# Side-chain swaps in a nanobody against an iron-only hydrogenase system regulator

The target was an iron-only hydrogenase system regulator from Bacteroidota.

Target sequence: MSYNIIGILVRKPEAGSIKLQEVLTRYGNVIRNRLGIHRDEVAGGIIILDIYGDNNQKELFYKELDSIDGIEYKHINL

Starting nanobody, numbered sequentially like the target: QVQLVESGGGLVQAGGSLRLSCAASESFFYISAMGWFRQAPGPEREFVATIGVYSGRTYYRNSVKGRFTISRDNAKNTVYLQMNNMKPEDTAVYYCAASQTSRATNPEEYDYWGQGTQVTVSS

Folding the sequences together gives this model.
């Protein structure tokens, strides 16, 4: 059993936050848990996602994340 | 465990072309970016190009834009670097690398590294 965690840095919220929120809503079916972390040096904060479910939907989600300007993300597989 | 194997290096005359390949030994689980770095004599590995695993978005070092093209074959877990109009200053050991971080251009952001392949451009 592996656990999929995504860390998102929202560096330019004016560029990425609207699209990011749309993507997070559209792919709510692959997000088990969501945690927001406020950090002064990251203007839009940090979002931690616990990802699960259908592999095809997860890949589409990652493709959407990869298209959003103003954010950076990192996969962690535990 | 992911292992990266480069091939395609060698000797080329200035103005010539080479194509580097990088094959992953396993599937690209949880890899966000793959890229190429190079090291001439000296301590630092220099960013050359990166490609997003899911989107295919590419980023290049300014000095290679228009001459080098990074591409990816998802079916073969393979990334390529087409190097055209090569110059003596392109001489280096070229390293394939993979990162769990999106849009990674710094060596410190890369988690997996190949052994390197020598590219030599003669005048």
């Amino acid at each position: 059993m592996s656990y999929n965690i995504i860390g998102i840095l929202v560096r330019k919220p004016e560029a990425g936050s609207i699209k990011l929120q749309e993507v997070l809503t559209r792919y709510g079916n692959v997000i088990r848990n969501r945690l927001g972390i406020h950090r002064d040096e990251v203007a839009g904060g940090i979002i931690i996602l616990d990802i699960y479910g259908d592999n095809n939907q997860k890949e589409l989600f990652y493709k959407e994340l990869d298209s959003i300007d103003g954010i950076e993300y990192k996969h962690i597989n535990l | 465990q992911v292992q990266l194997v480069e091939s395609g290096g060698g000797l080329v005359q200035a103005g010539g072309s080479l194509r580097l390949s990088c094959a992953a030994s396993e599937s690209f689980f949880y890899i966000s970016a793959m890229g190429w770095f190079r090291q001439a004599p000296g301590p630092e590995r220099e960013f050359v190009a990166t490609i997003g695993v899911y989107s295919g978005r590419t980023y290049y070092r300014n000095s290679v834009k228009g001459r080098f093209t990074i591409s990816r074959d998802n079916a073969k877990n393979t990334v390529y670097l087409q190097m055209n109009n090569m110059k003596p200053e392109d001489t280096a050991v070229y390293y394939c690398a993979a990162s769990q971080t999106s849009r990674a251009t710094n060596p410190e952001e890369y988690d997996y590294w190949g052994q390197g392949t020598q590219v030599t451009v003669s005048s």

All structures and binding outcomes here were computed from models of the complex, not measured.

1. The first mutant combined Y30->G in the binder's CDR1 with Q100->L in CDR3. Y30 had contacted target N4, H75 and N77, while Q100 lay against K74 and H75. The predicted result was no net change in binding, so the starting design remained the parent sequence, the best so far. G30 only grazed H75, L100 kept the glutamine's contacts, and binder F29 settled against target N55, K58 and E59, perhaps offsetting the lost tyrosine.

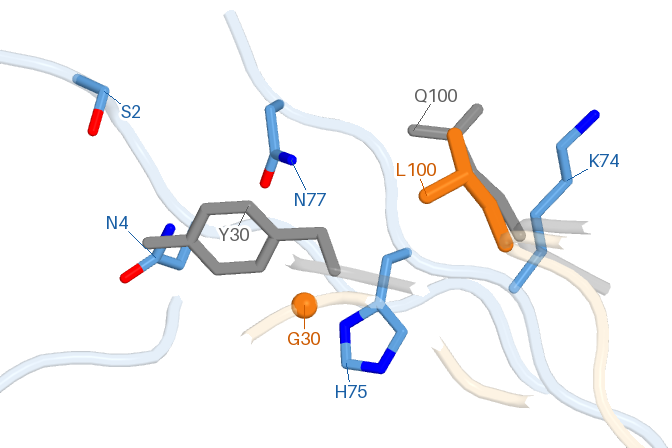
Q100->L and Y30->G near target N4, K74, H75 and N77, with old side chains gray, new ones orange and target residues blue. Only one of the repeated predictions is pictured each time, with dashes for its possible hydrogen bonds; only those that persist from model to model count as bonds in the text.

2. Next came F29->L in CDR1, with Y54->H and S55->G in CDR2. F29 had no stable contact, Y54 touched target Y62, K63 and H75, and S55 hydrogen-bonded to D66. In silico, the swaps raised affinity, and all were carried forward. L29 nestled against target N55, K58, E59 and Y62, H54 hydrogen-bonded to E59, and G55 kept a backbone bond to D66. Better engagement of this target helix may explain the gain.

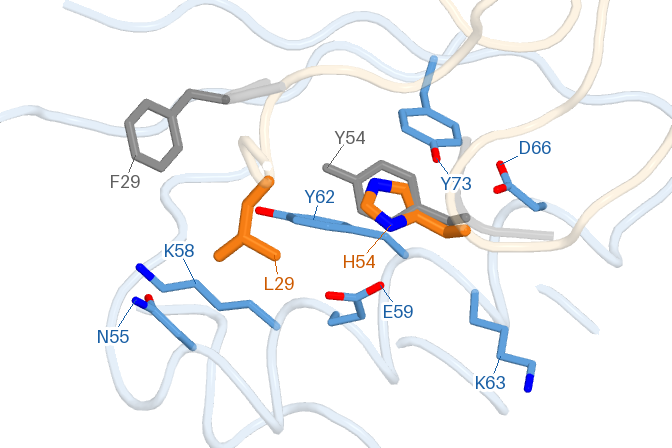
Y54->H and F29->L beside target N55, K58, E59, Y62 and K63.

3. This mutant carried G52->H in CDR2 and T101->S in CDR3. G52 had no lasting contact, and T101 merely brushed target Y73 and K74. The pair probably left the binder holding more tightly, and both were kept. H52 reached target D66, S101 rested on K74, and binder S32 moved its hydrogen bond from H75 to Y73. Filling empty space and trimming a branched side chain could each have helped.

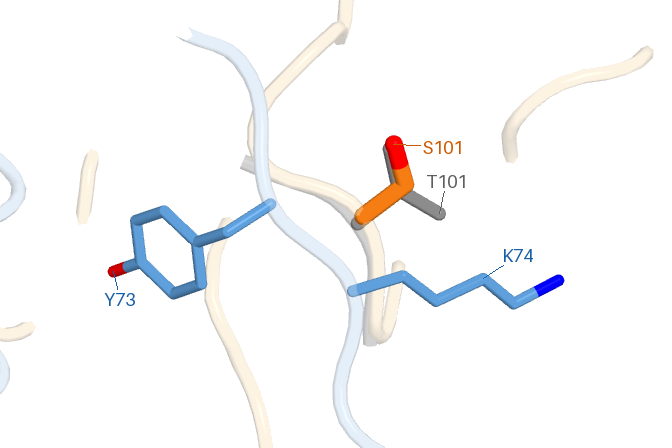
T101->S beside target Y73 and K74.

4. The lone swap S32->A removed a CDR1 hydroxyl that hydrogen-bonded to target Y73. Affinity was estimated to be higher, and the mutant became the parent sequence. A32 still lay against Y73, without the bond. A small nonpolar group apparently suited this aromatic neighbor better, since a buried hydrogen bond does not always repay the cost of shedding water.

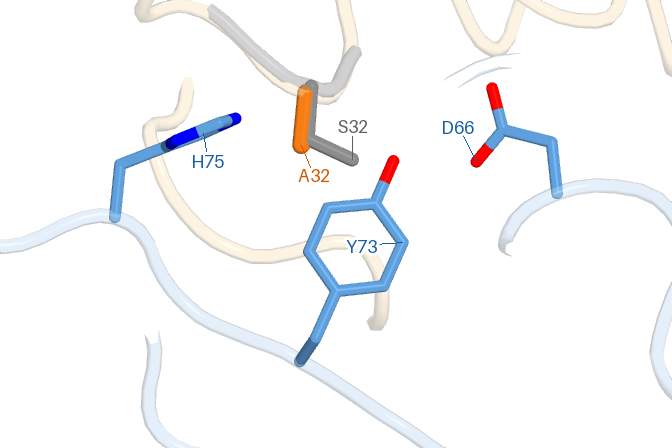
S32->A among target D66, Y73 and H75.

5. Y30->G and Q100->L were evaluated again in the new background. Y30 now hydrogen-bonded to target N4 and K58 and touched N77, while Q100 contacted H75. The result was a tighter predicted binder, and both swaps were adopted. The G30 backbone bonded to target N77, and L100 added packing on K74, whose long aliphatic stem can suit leucine. The same pair had been neutral earlier, so its value evidently depended on the surrounding residues.

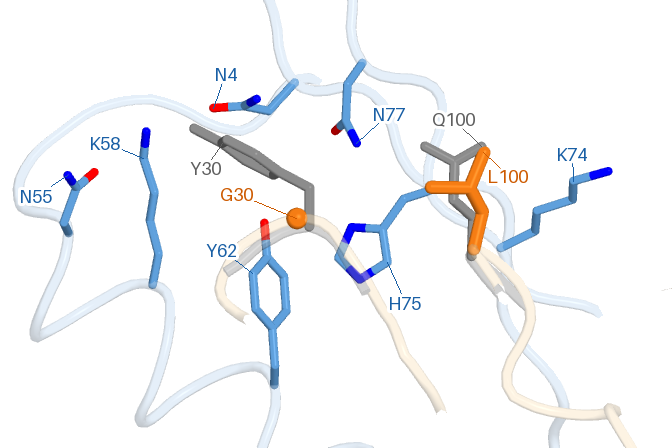
Q100->L and Y30->G near target N4, K58, K74, H75 and N77.

6. The binder was changed by R57->H in CDR2, plus L100->H and S102->A in CDR3. R57 had formed a salt bridge with target D69, L100 lay on K74 and H75, and S102 hydrogen-bonded to the Y73 backbone. Severe impairment of binding was predicted, and the mutant was dropped. No reliable pose emerged. Losing the charge, the leucine or the hydroxyl could each have contributed.

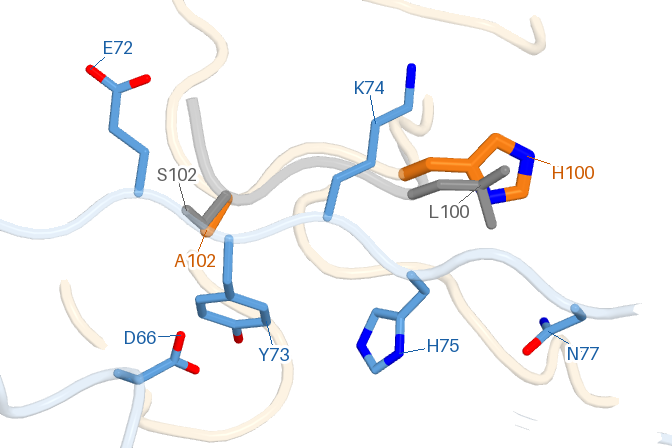
L100->H and S102->A near target Y73, K74 and H75.

7. H54->M replaced a CDR2 ring that lay against target E59, Y62 and K63, with its backbone bonded to D66. In silico, this lowered affinity sharply, and H54 stayed. The complex could not be modelled with confidence. Since both tyrosine and histidine had docked here, the helix surface may prefer a flat ring to a flexible chain.

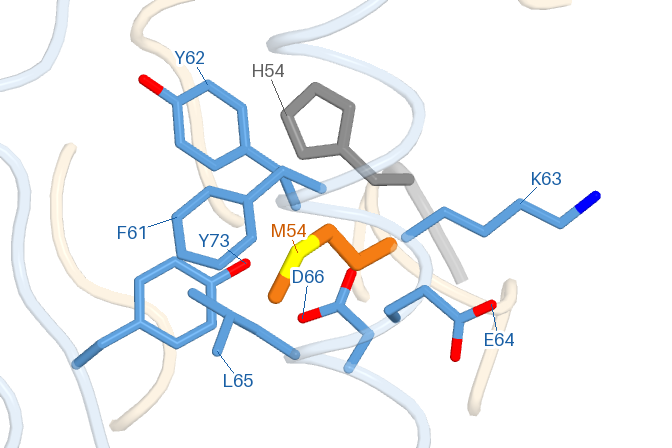
H54->M near target Y62, K63 and D66, with the models superimposed.

8. G30->Y was paired with H52->A. The G30 backbone had bonded to target N77, and H52 leaned on D66. The swaps probably left binding far weaker and were discarded. The binder adopted a different pose, with Y30 on target G36 and H38 and A52 without a stable partner. Earlier designs had docked with Y30 and with glycine at 52, so simple size arguments do not explain this.

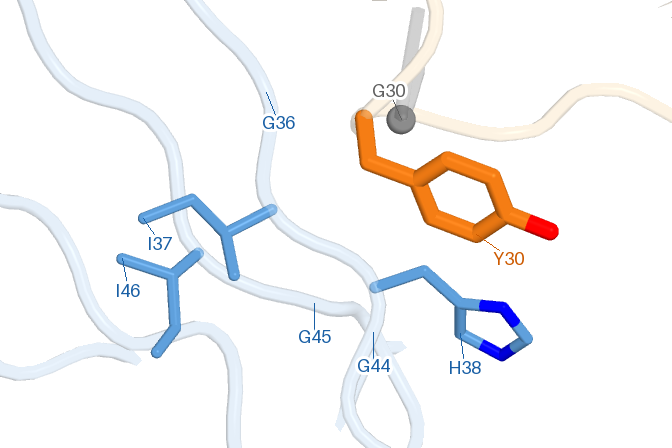
G30->Y near target G36 and H38, with the models superimposed.

9. This mutant combined A32->N with R103->A in CDR3. A32 had touched target Y73, and R103 formed a salt bridge with E72. Estimated affinity fell far below that of the parent sequence, which was retained. N32 hydrogen-bonded to Y73, but A103 lost contact, and binder G30 and G55 lost their backbone bonds. The missing charge and the polar group beside Y73 were both plausible causes.

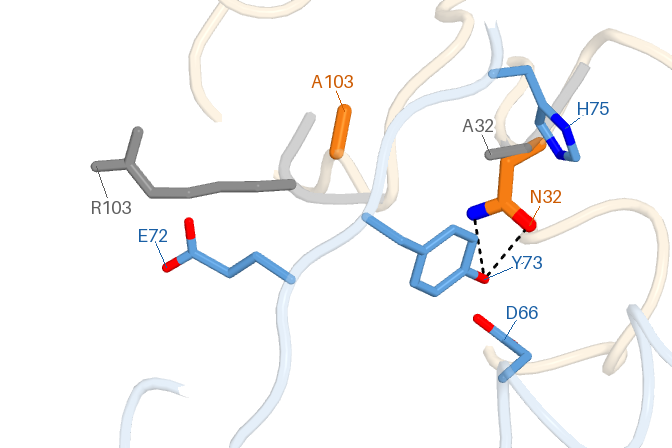
A32->N and R103->A near target D66, E72 and Y73.

10. Under evaluation next were R57->K and S101->N. R57 had paired with target D69, and S101 rested on K74. The mutant was a looser predicted binder and was set aside. K57 kept the salt bridge and added a bond to the target D66 backbone, whereas N101 only skimmed E72, Y73 and K74. Position 101 was therefore the likelier culprit, though it was not tested alone.

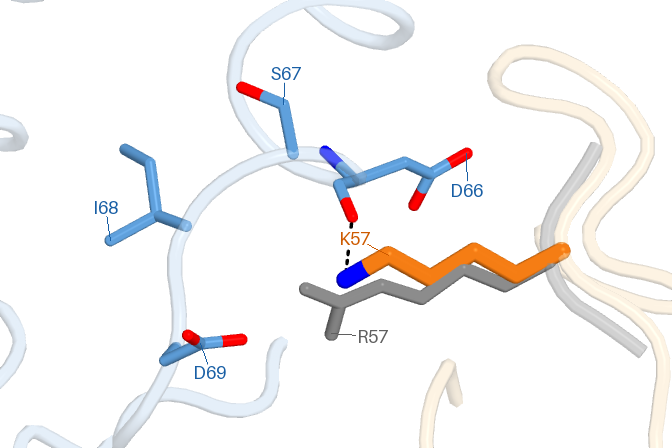
R57->K beside target D66 and D69.

11. CDR3 was changed by L100->M and S102->G. L100 had covered target K74 and H75, and S102 both packed on Y73 and bonded to it. A large loss of binding was predicted, so neither was kept. M100 preserved the leucine's contacts, but G102 retained only the backbone-to-backbone bond, and binder A32 and S101 lost their packing. The serine side chain may have helped hold the loop against the target strand.

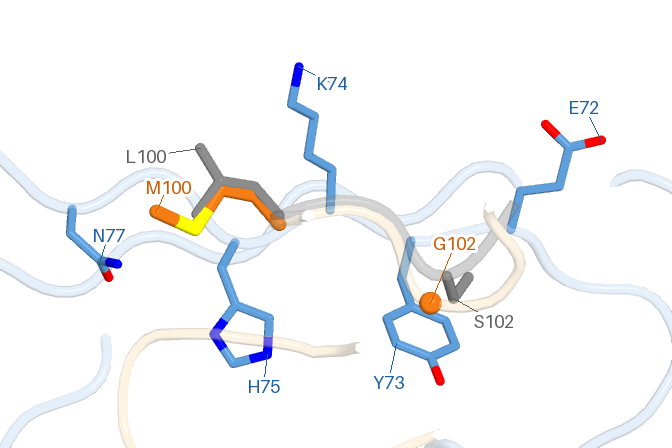
L100->M and S102->G along target Y73, K74 and H75.

12. G55->Q, R57->Y and L100->D came together. The old residues had contacted target D66, D69, and K74 with H75, respectively. In silico, affinity dropped steeply, and the parent sequence stood. Q55 added packing on target K63 and D66, but Y57 lost the salt bridge. D100 kept the leucine's contacts, although burying a carboxylate can be costly. Either change in charge could have outweighed the added packing.

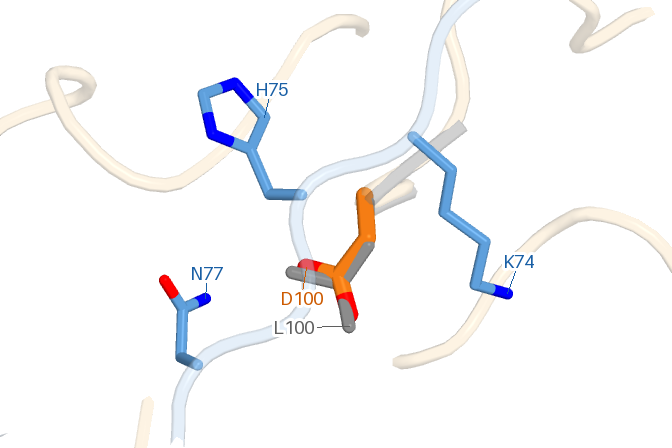
L100->D beside target K74, H75 and N77.

13. L29->F reverted the CDR1 leucine that sat against target N55, K58, E59 and Y62. This probably weakened binding, and L29 was retained. F29 kept the other contacts but lost E59. The branched leucine seemed to fit this helical patch better than a larger, rigid ring.

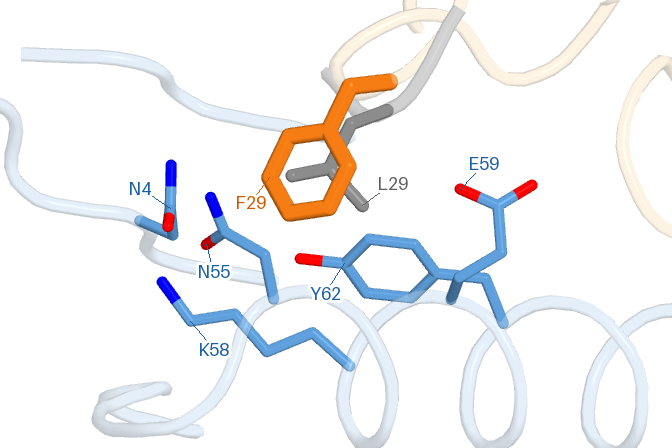
L29->F against target N55, K58, E59 and Y62.

14. This mutant carried G55->Y, R57->V and R103->I. G55 had bonded to target D66, while the arginines paired with D69 and E72. Affinity was estimated to be far lower, and the swaps were rejected. No dependable pose was found. Removing both positive charges opposite an acidic surface was a plausible cause, as was crowding by Y55.

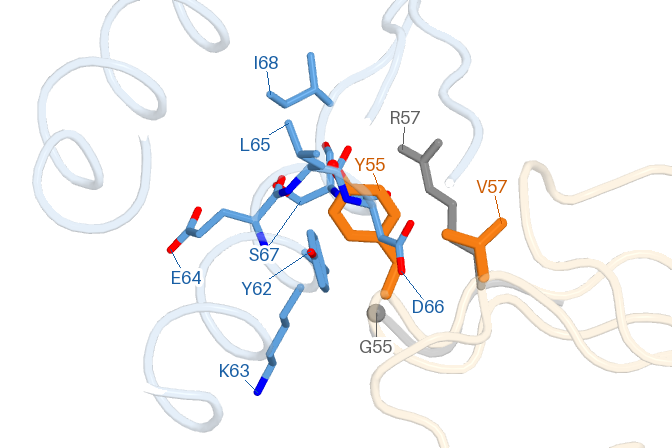
G55->Y and R57->V near target K63, D66 and S67, with the models superimposed.

15. S101->Y and R103->L altered the CDR3 residues that met target K74 and E72. The result was a much looser predicted binder, which was not pursued. Its placement on the target was uncertain. Tyrosine may have been too bulky at 101, and leucine could not form a salt bridge.

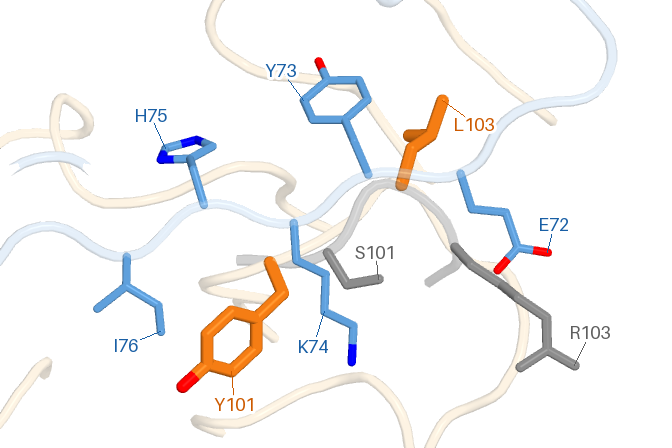
S101->Y and R103->L along target E72, Y73 and K74.

16. The binder was changed by L100->M and S101->N, at two residues that both packed on target K74. Binding was predicted to suffer greatly, and the parent sequence was unchanged. M100 held H75 but lost K74, and N101 again made only glancing contact. The pair's poor showing suggested that close packing on K74 mattered.

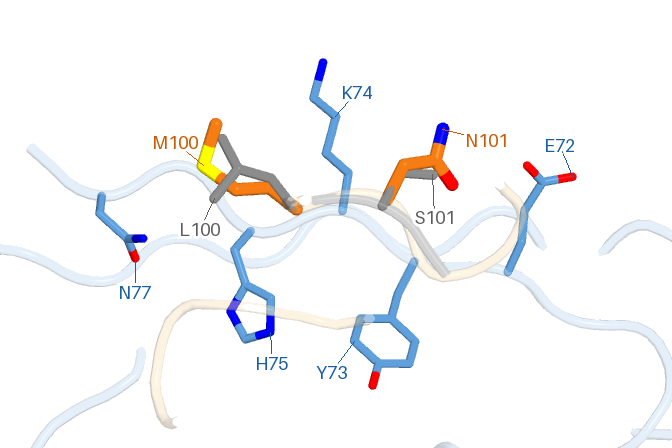
L100->M and S101->N beside target K74 and H75.

17. H52->Y and S101->D replaced residues touching target D66 and K74, respectively. In silico, affinity fell heavily, and both were discarded. The binder docked differently, with Y52 making no stable contact and D101 lying on target L35. Aspartate might have been expected to pair with K74, but repulsion from nearby E72, or the bulk of Y52, may have prevailed.

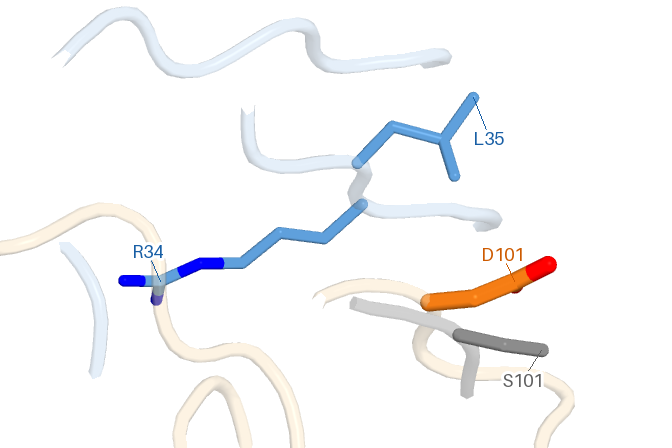
S101->D near target R34 and L35, with the models superimposed.

18. L29->T and I31->F altered CDR1, where L29 had packed on the target helix and the I31 backbone bonded to H75. The swaps probably left binding much weaker and were not adopted. T29 only grazed target E59, Y62 and H75, and F31 lost the backbone bond. Threonine was likely too short for the patch, while phenylalanine may have displaced the loop.

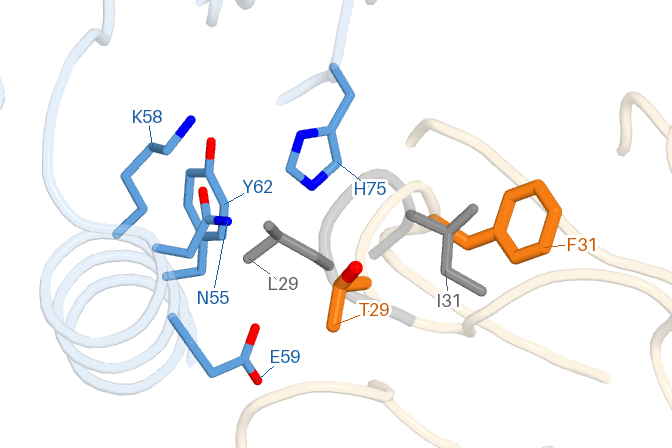
L29->T and I31->F near target E59, Y62 and H75.

The best design was mutant 5, with a confidently modelled interface and far better predicted binding than the start. It carried F29->L, Y30->G, S32->A, G52->H, Y54->H, S55->G, Q100->L and T101->S.

Final sequence: QVQLVESGGGLVQAGGSLRLSCAASESFLGIAAMGWFRQAPGPEREFVATIHVHGGRTYYRNSVKGRFTISRDNAKNTVYLQMNNMKPEDTAVYYCAASLSSRATNPEEYDYWGQGTQVTVSS

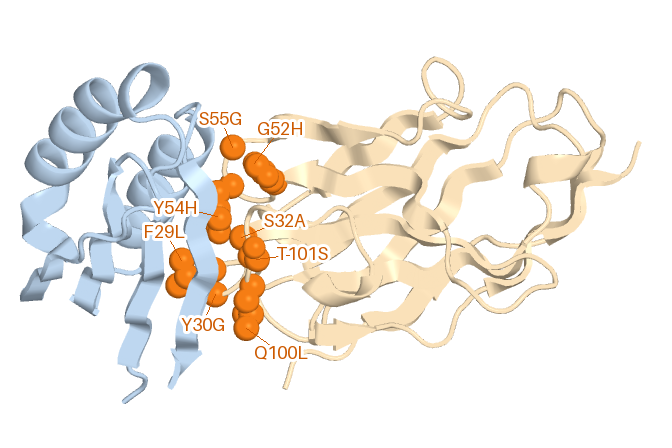
The final complex, with the target pale blue, the binder pale orange and side chains that differ from the start as orange spheres.

The predictions favored a binder that engaged both the target helix from N55 to S67 and the strand from E72 to N77. The clearest evidence came from single swaps, which supported leucine at binder position 29 and histidine at 54 against the helix, and alanine at 32 against target Y73.

The remaining preferences were inferred from combined swaps. Along the strand, the models favored backbone hydrogen bonds from binder G30, I31, L100 and S102, with leucine at 100 and a small serine at 101 covering target K74. They also favored H52 and G55 beside target D66, and positive side chains at 57 and 103 facing D69 and E72. Changes to avoid, on these predictions, were removing those charges, enlarging 101, stripping the serine side chain at 102, placing a polar group at 32, and giving up the ring at 54.